A helical surface that mixes greasy side chains with long, charged ones poses an awkward problem: a binder has to cover the hydrocarbon without stripping water from charges it cannot pair. Here the target was a bacterial DUF721 domain-containing protein, and the binder was an antibody Fv. All the structures and binding effects were computed, and however reasonable they look, none was measured.

Target sequence: MKKLETVGDILSRVLKSLEIDQRMDETRALTAWPEAAGPKIAANTRAVSVIRGRLMVEAKSPAWVQECTLLKVRLKGKINQLIGAEAVKDITFKVGPF

Starting Fv: VH: EVQLVQSGAEVKKPGESLKISCKGSGYTFTDHLIGWVRQMPGKGLEWMGIIAPDNSLTRYSPSFQGQVTISADKSITTAYLQWSSLKASDTAMYYCAREDYQSGLPLDYWGQGTLVTVSS VL: DIVMTQTPLSSPVTLGQPASISCRSSQSLLDLFDEDSLSWLQQRPGQPPRLLIYKASNRFSGVPDRFSGSGAGTDFTLKISRVEAEDVGVYYCMQSNVVPATFGGGTKVEIK

Computed backbone of the complex, before any changes:
């Protein structure tokens, strides 16, 4: 009633809400990795970060990196289905400290 | 509509090179593997190998390792099977097929086949 | 390599009667996701193969419900409840659990 919102005020609130929603979806991807990957893959990998939709996963050996890379589209589908959003756009696998 | 369209039949002589193609359409090409399957005349199916077009990762059957090259050009949604030097025993029908990774469906859509005939 | 053994090699069937095809693998087909990586393909005369069944028992899109798959681990069965003329062809089981993927030797279904 008293205060009129500018177009800029409305846009700022919308952009902040979208940023928060995106960060929440990305955080869910990290938490969802063990369930999405299943027990055998989860025991040999660890989700490390999500940056602009890229999920970074460390695997304990080069052999695990190769296998997971062949499966990455299936793993991406499983993780996004668990999240309920297309938060993960790509998965990168590398050997990491385990 | 998912389609895999293969290049046409080839008649070749032993020692010649050959590259056959498999063009995918109706889906996101880099979201799926492409596999190659050989069928010799009157025989069953033989898995030759598979490629992930997104990063060109390939795996070959030991029977075909070093005998063929599997490749892909994702910019034109096309996979290839290539011989540097054909043998008469390469006479066969060659199929490409797609795997749907999200659903875990192996070889869900198939190309029409490319008949390769190698004779003196 | 996982060996896939199909029986019978040939299955002549009277129209409208059932057909049953067996596939046995030399080792378990449970994959990293605890699913049986066993598929059934149909190849009609002069045509490319087509997917009928995946994950042992799931019908692919557009496949009639007279086709059903069952089994687990190393023993799998494809059944056609009522064979029709269009079902003539060669049927293959396929494992995709371990590279290289391997096929059964095929079962020819024909009308007698």
């Amino acid at each position: 009633m008293k205060k009129l919102e500018t177009v800029g005020d409305i846009l700022s609130r919308v952009l902040k809400s979208l940023e928060i929603d995106q960060r929440m979806d990305e955080t869910r991807a990290l938490t969802a990795w063990p369930e999405a990957a299943g027990p055998k893959i989860a025991a040999n990998t660890r989700a490390v970060s999500v940056i602009r939709g890229r999920l970074m996963v460390e695997a304990k050996s080069p052999a695990w990196v190769q296998e997971c890379t062949l499966l990455k589209v299936r793993l991406k589908g499983k993780i996004n289905q668990l999240i309920g959003a297309e938060a993960v756009k790509d998965i990168t696998f590398k050997v990491g400290p385990f | 509509e998912v389609q895999l369209v293969q290049s046409g039949a080839e008649v070749k002589k032993p020692g010649e090179s050959l590259k056959i193609s498999c063009k995918g359409s109706g889906y996101t090409f880099t979201d799926h593997l492409i596999g190659w399957v050989r069928q010799m005349p009157g025989k069953g199916l033989e898995w030759m190998g598979i490629i992930a077009p997104d990063n060109s990762l390939t795996r070959y059957s030991p029977s075909f390792q070093g005998q063929v090259t599997i490749s892909a050009d994702k910019s034109i949604t096309t996979a290839y099977l290539q011989w540097s030097s054909l043998k008469a025993s390469d006479t066969a029908m060659y199929y490409c097929a797609r795997e749907d990774y999200q659903s875990g469906l192996p070889l869900d859509y198939w190309g029409q086949g490319t008949l390769v005939t190698v004779s003196s | 390599d996982i060996v896939m053994t199909q029986t019978p090699l040939s299955s002549p069937v009277t129209l409208g009667q059932p057909a049953s095809i067996s596939c046995r693998s030399s080792q378990s087909l449970l994959d990293l996701f605890d699913e049986d990586s066993l598929s059934w393909l149909q190849q009609r005369p002069g045509q490319p193969p087509r997917l009928l069944i995946y994950k042992a028992s799931n019908r692919f899109s557009g496949v009639p419900d007279r086709f059903s798959g069952s089994g687990a681990g190393t023993d799998f069965t494809l059944k056609i409840s009522r064979v029709e003329a269009e079902d003539v062809g060669v049927y293959y089981c396929m494992q995709s659990n371990v590279v290289p993927a391997t096929f059964g030797g095929g079962t020819k279904v024909e009308i007698k």

HC and LC mark the binder's heavy and light chains, each numbered sequentially rather than by an antibody scheme.

The first trial made the swap HC L33F in CDR-H1. The starting Fv had no reliable placement on the target, so the leucine had no assignable partners. Predicted binding was weaker. The variant was no more clearly docked, which left no contacts to explain the loss.

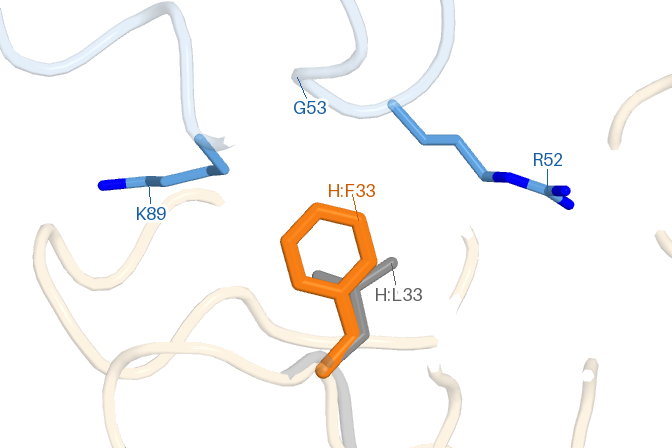
HC L33F near target Arg52, Gly53 and Lys89, with the old binder laid onto the new pose, the old side chain gray, the new one orange and target residues blue. Each close-up shows one of several predicted models, with close polar atoms joined by dashes; the discussion ignores those that don't recur across predictions.

The second trial applied HC N55D/Q102N, in CDR-H2 and CDR-H3, to the same unplaced start. The pair was predicted to improve binding and became the working design. A defined complex emerged, in which HC Asp55 lay against target Thr69 and formed a salt bridge with Lys72, while HC Asn102 grazed target Val73. The new charge pair may have anchored the Fv, although neither swap was tested alone.

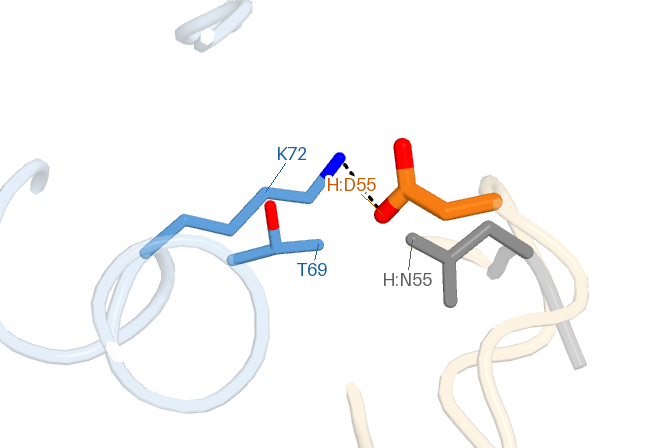
HC N55D with target Thr69 and Lys72.

Next came HC Y101D/LC D31K. The tyrosine had rested on target Val73, and the aspartate, in CDR-L1, had paired with target Arg74. Predicted affinity decreased sharply, and the Fv lost its defined placement. A lysine facing an arginine probably turned attraction into repulsion, but removing the aromatic ring could also have contributed.

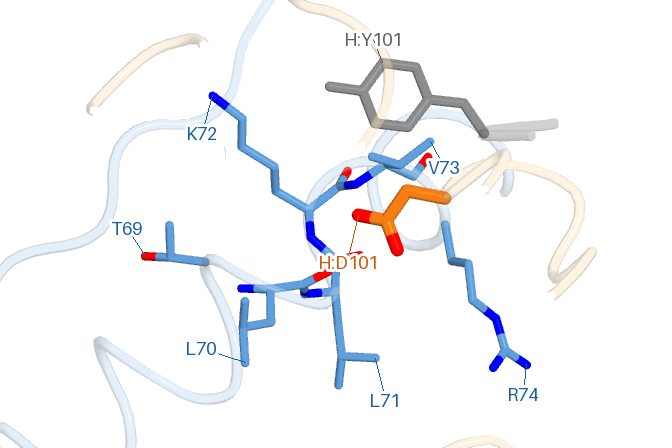
HC Y101D, with the variant laid onto the earlier pose beside target residues Thr69 through Arg74.

LC V99M lengthened a CDR-L3 valine that had no consistent partner on the target. By the model, this variant was less likely to bind. It could not be placed with confidence, so the structural cause remained unclear.

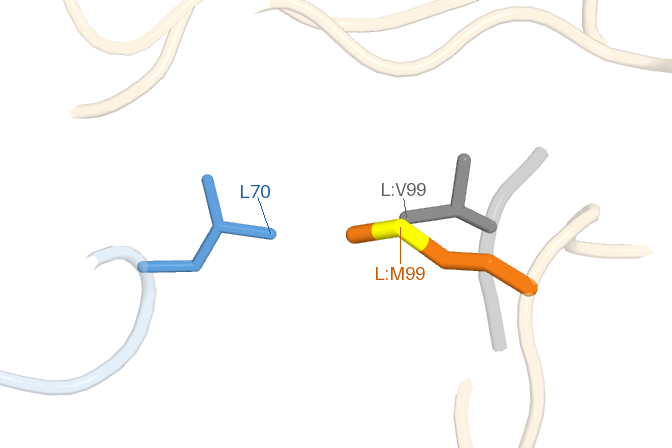
LC V99M beside target Leu70.

HC Y101M/LC F33L replaced two aromatic residues: the tyrosine on target Val73, and a CDR-L1 phenylalanine nestled among target Ile41, Leu71, Arg74, Leu75 and Lys78. Predicted binding was much weaker, and no dependable complex remained. Leucine may have filled that largely hydrophobic patch less well than a broad ring, though its effect could not be separated from the methionine's.

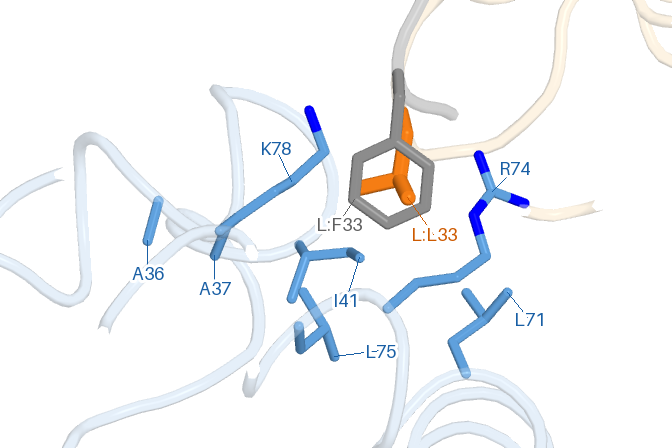
LC F33L among target Ile41, Leu71, Arg74, Leu75 and Lys78.

LC S37A removed the hydroxyl from a CDR-L1 serine that made no lasting contact. Predicted affinity was essentially unchanged. Alanine did not engage the target either, and the working design kept its serine.

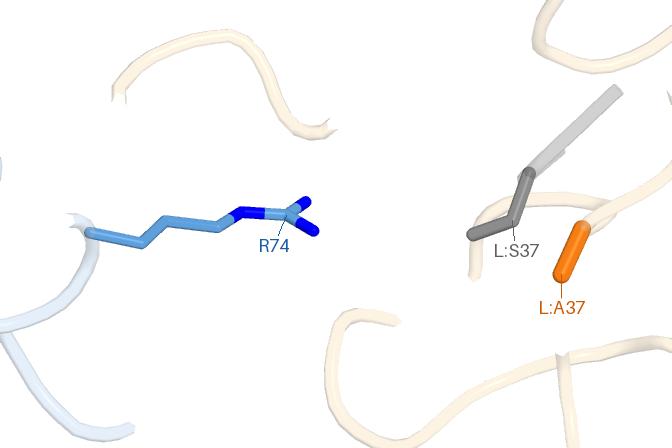
LC S37A with target Arg74.

The seventh trial combined HC Y101T/LC V99M, exchanging the tyrosine on target Val73 and the unengaged CDR-L3 valine. The modelled interface improved greatly, and both swaps were carried forward. HC Thr101 lightly brushed target Leu70, Val73 and Arg74, while LC Met99 settled on Leu70. CDR-L1 also changed partners. LC Asp31 gave up its salt bridge to target Arg74 for a backbone hydrogen bond to Lys40, LC Asp34 paired with that same lysine, and LC Phe33 left target Lys78.

The methionine alone had been predicted to impair binding, so the threonine made the difference in that setting. Perhaps the smaller side chain let the Fv reseat so that methionine could reach target Leu70. Whether threonine would have sufficed by itself was not tested.

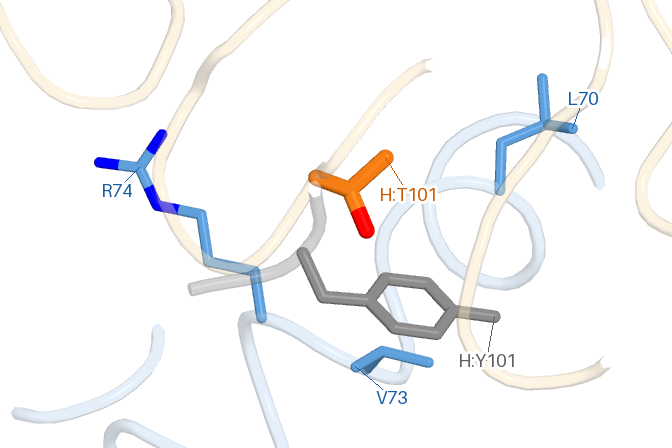
HC Y101T with target Leu70, Val73 and Arg74, the old binder laid onto the new pose.

HC D31M/LC F33Y altered a CDR-H1 aspartate that just reached target Val73, and the phenylalanine seated against target Ile41, Leu71, Arg74 and Leu75. The swaps were predicted to impair binding severely, and the docking became uncertain. A tyrosine hydroxyl would plausibly be costly to bury among those aliphatic side chains, but the lost heavy-chain acid might also have mattered.

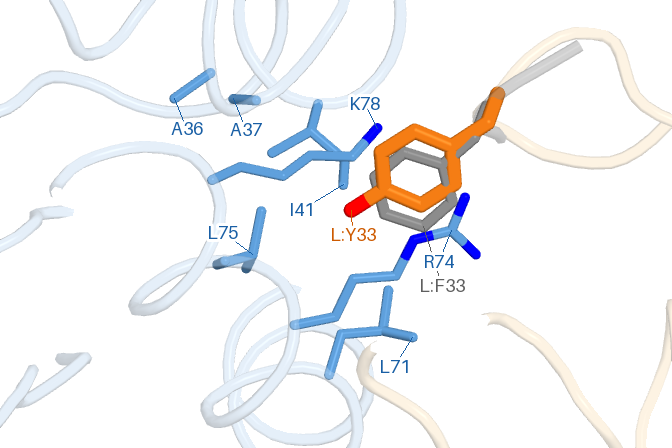
LC F33Y among target Ile41, Leu71, Arg74 and Leu75.

HC S103K put a positive charge in place of a CDR-H3 serine with no regular target contact. Predicted binding stayed about the same, and the swap was not kept. The lysine also stayed clear of the target, which probably explained why its charge was tolerated.

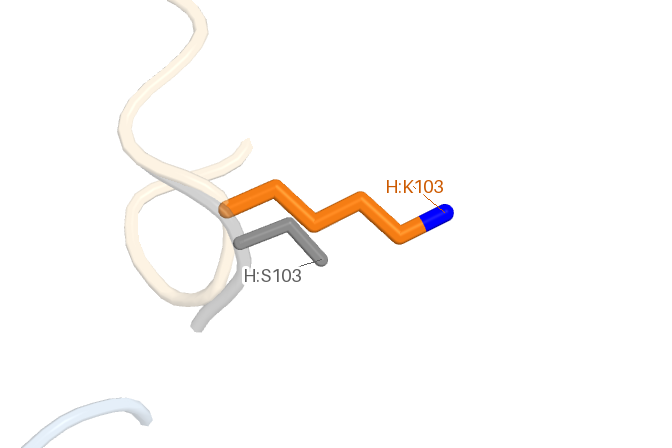
HC S103K, with no target residue near enough to draw.

HC H32Y/P106A changed two more residues that did not engage the target, in CDR-H1 and CDR-H3. The model found binding about as likely as before. Neither new side chain made a persistent contact, although HC Asp31 now leaned on target Val73 and HC Thr101 on target Leu71. That extra packing brought no evident benefit, and the working design stood.

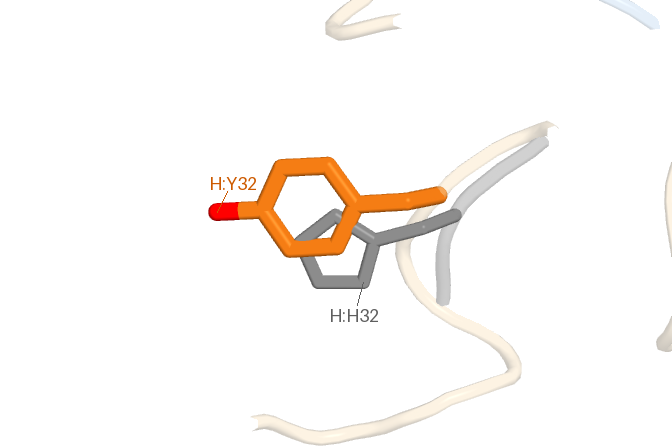
HC H32Y, with no target residue within drawing range.

In HC G104K/LC E35A, both original residues faced target Arg74: the CDR-H3 glycine skimmed it, and the CDR-L1 glutamate formed a salt bridge with it. Predicted affinity fell steeply, leaving no trustworthy pose. Either swap could have been responsible, since one removed the arginine's counter-charge and the other put a bulky cation where there had been no side chain.

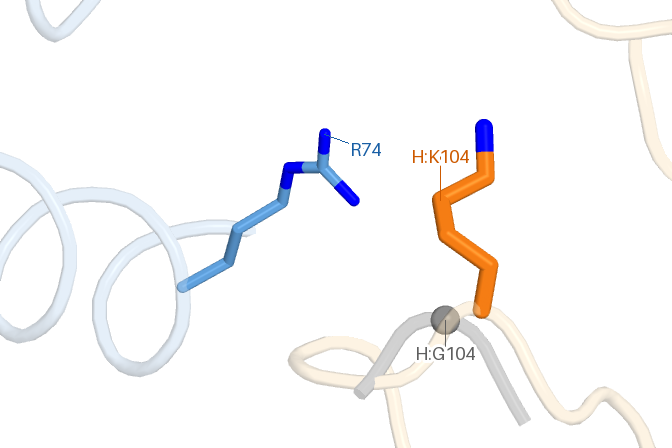
HC G104K beside target Arg74.

HC T101E replaced the threonine that lay lightly against target Leu70, Val73 and Arg74. The modelled interface deteriorated markedly. The glutamate pressed on Val73 without forming a salt bridge to Arg74, and LC Phe33 regained target Lys78. Both contacts recalled the earlier tyrosine design, suggesting that a longer side chain here pushed the Fv back toward its former seating. Partly burying an unpaired carboxylate may have added to the cost.

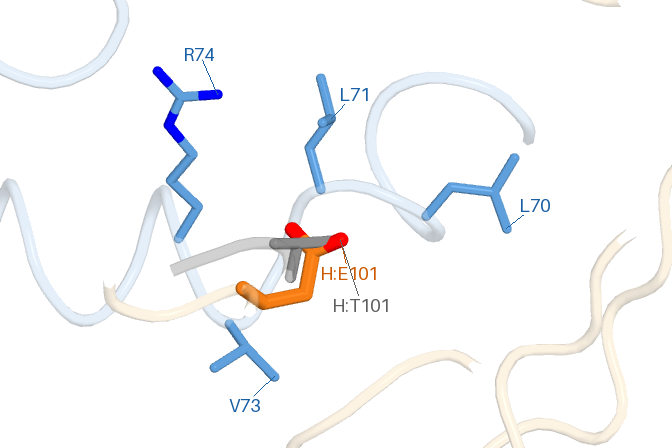
HC T101E with target Leu70, Leu71, Val73 and Arg74.

HC L33W/LC E35L enlarged a leucine at the edge of target Leu70 and replaced the glutamate paired with target Arg74. This variant was far less likely to bind, by the model, and had no settled placement. Both trials that removed this glutamate thus fared badly, consistent with a valuable salt bridge, but each also added bulk elsewhere.

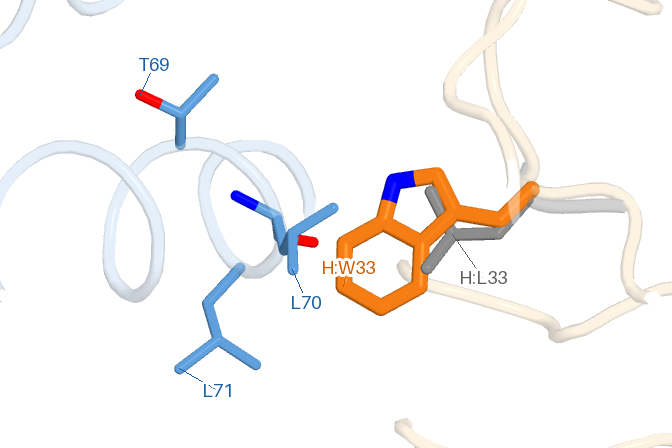
HC L33W, with the variant laid onto the earlier pose near target Thr69, Leu70 and Leu71.

LC N97S shortened a CDR-L3 asparagine that had no stable contact with the target. Predicted binding was stronger, and the swap joined the working design. The serine found no partner itself, but LC Leu32 gained packing against target Glu67. The effect was presumably indirect, perhaps through a small adjustment of the neighbouring CDR-L1.

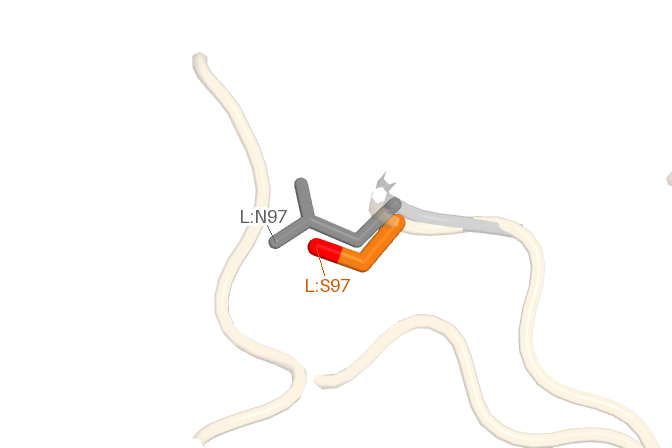
LC N97S, with no target residue close enough to show.

HC L33Y/R59Y replaced the leucine now resting on target Leu70 and a CDR-H2 arginine that bridged to target Glu67. Predicted affinity decreased greatly. HC Tyr33 lay on target Val73 and hydrogen-bonded to the backbone of Leu70 and Val73, while HC Tyr59 covered Leu70. Other gains included a salt bridge from HC Asp31 to target Lys76. However, the Glu67 bridge was gone, HC Asp54 lost target Lys72, HC Asp55 left target Thr69, and HC Leu57 left target Gln66. The new contacts apparently could not repay the loosening of CDR-H2.

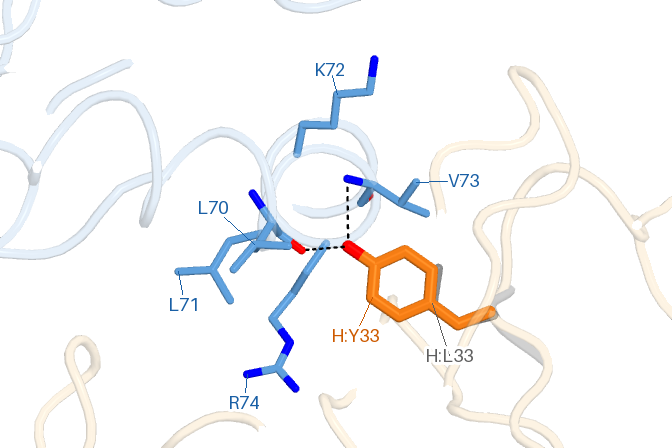
HC L33Y with target residues Leu70 through Arg74, the old binder laid onto the new pose.

HC L105D put an acid in place of a CDR-H3 leucine with no sustained target contact. It was predicted to impair binding heavily. The aspartate did not engage the target either, but LC Lys55 now sat close to the like charge of target Arg74. The leucine may have supported the loop from within the Fv, though the contacts did not establish this.

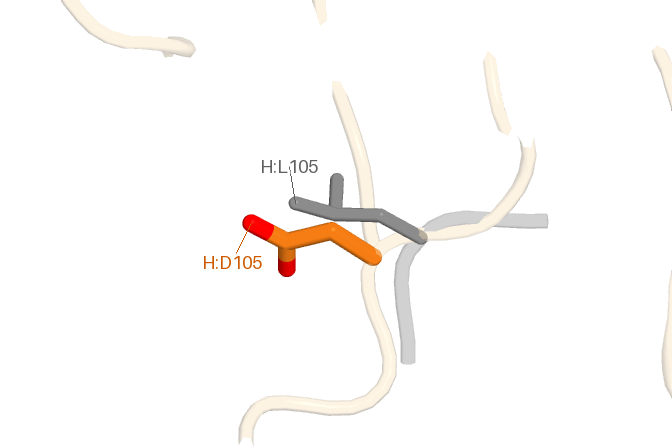
HC L105D, with no target residue near enough to appear.

The best design overall came from the fourteenth trial and carried HC N55D/Y101T/Q102N and LC N97S/V99M. Its predicted binding was much stronger than that of the start, with moderate confidence in the modelled interface.

Final Fv: VH: EVQLVQSGAEVKKPGESLKISCKGSGYTFTDHLIGWVRQMPGKGLEWMGIIAPDDSLTRYSPSFQGQVTISADKSITTAYLQWSSLKASDTAMYYCAREDTNSGLPLDYWGQGTLVTVSS VL: DIVMTQTPLSSPVTLGQPASISCRSSQSLLDLFDEDSLSWLQQRPGQPPRLLIYKASNRFSGVPDRFSGSGAGTDFTLKISRVEAEDVGVYYCMQSSVMPATFGGGTKVEIK

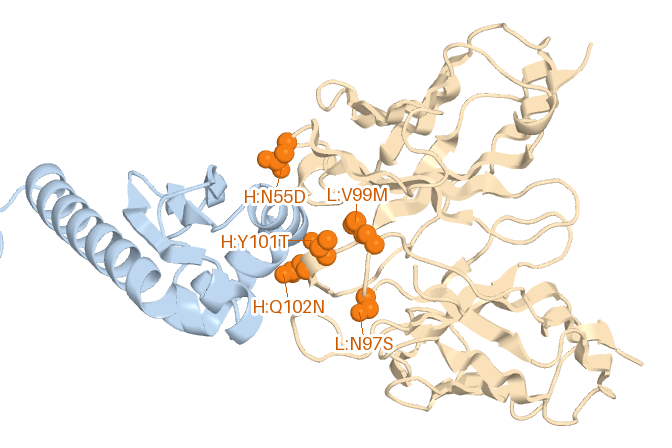
The whole final complex, with the target pale blue, the binder pale orange and side chains that differ from the start as orange spheres.

Taken together, the predictions favored a hydrophobic centre ringed by complementary charges. At the centre, HC Leu33, HC Leu57 and LC Met99 gathered around target Leu70. LC Phe33 laid an unsubstituted ring against target Ile41, Leu71, Arg74 and Leu75, and LC Leu32 covered target Lys40, Ile41, Trp64 and Glu67. Around them, acids met the target's bases: HC Asp54 and Asp55 at Lys72, LC Asp34 at Lys40, and LC Glu35 at Arg74, against which HC Asn102 also rested. HC Arg59 answered target Glu67, while HC Asp54 remained near the like charge of target Asp90.

The predictions also favored a compact, neutral threonine at HC 101, in the company of LC Met99, and a small serine at LC 97. They argued against aromatic residues at HC 33 and acids at HC 101 or 105. On the less certain evidence of paired swaps, they also discouraged placing lysines near target Arg74 or replacing LC Phe33, LC Glu35 or HC Arg59.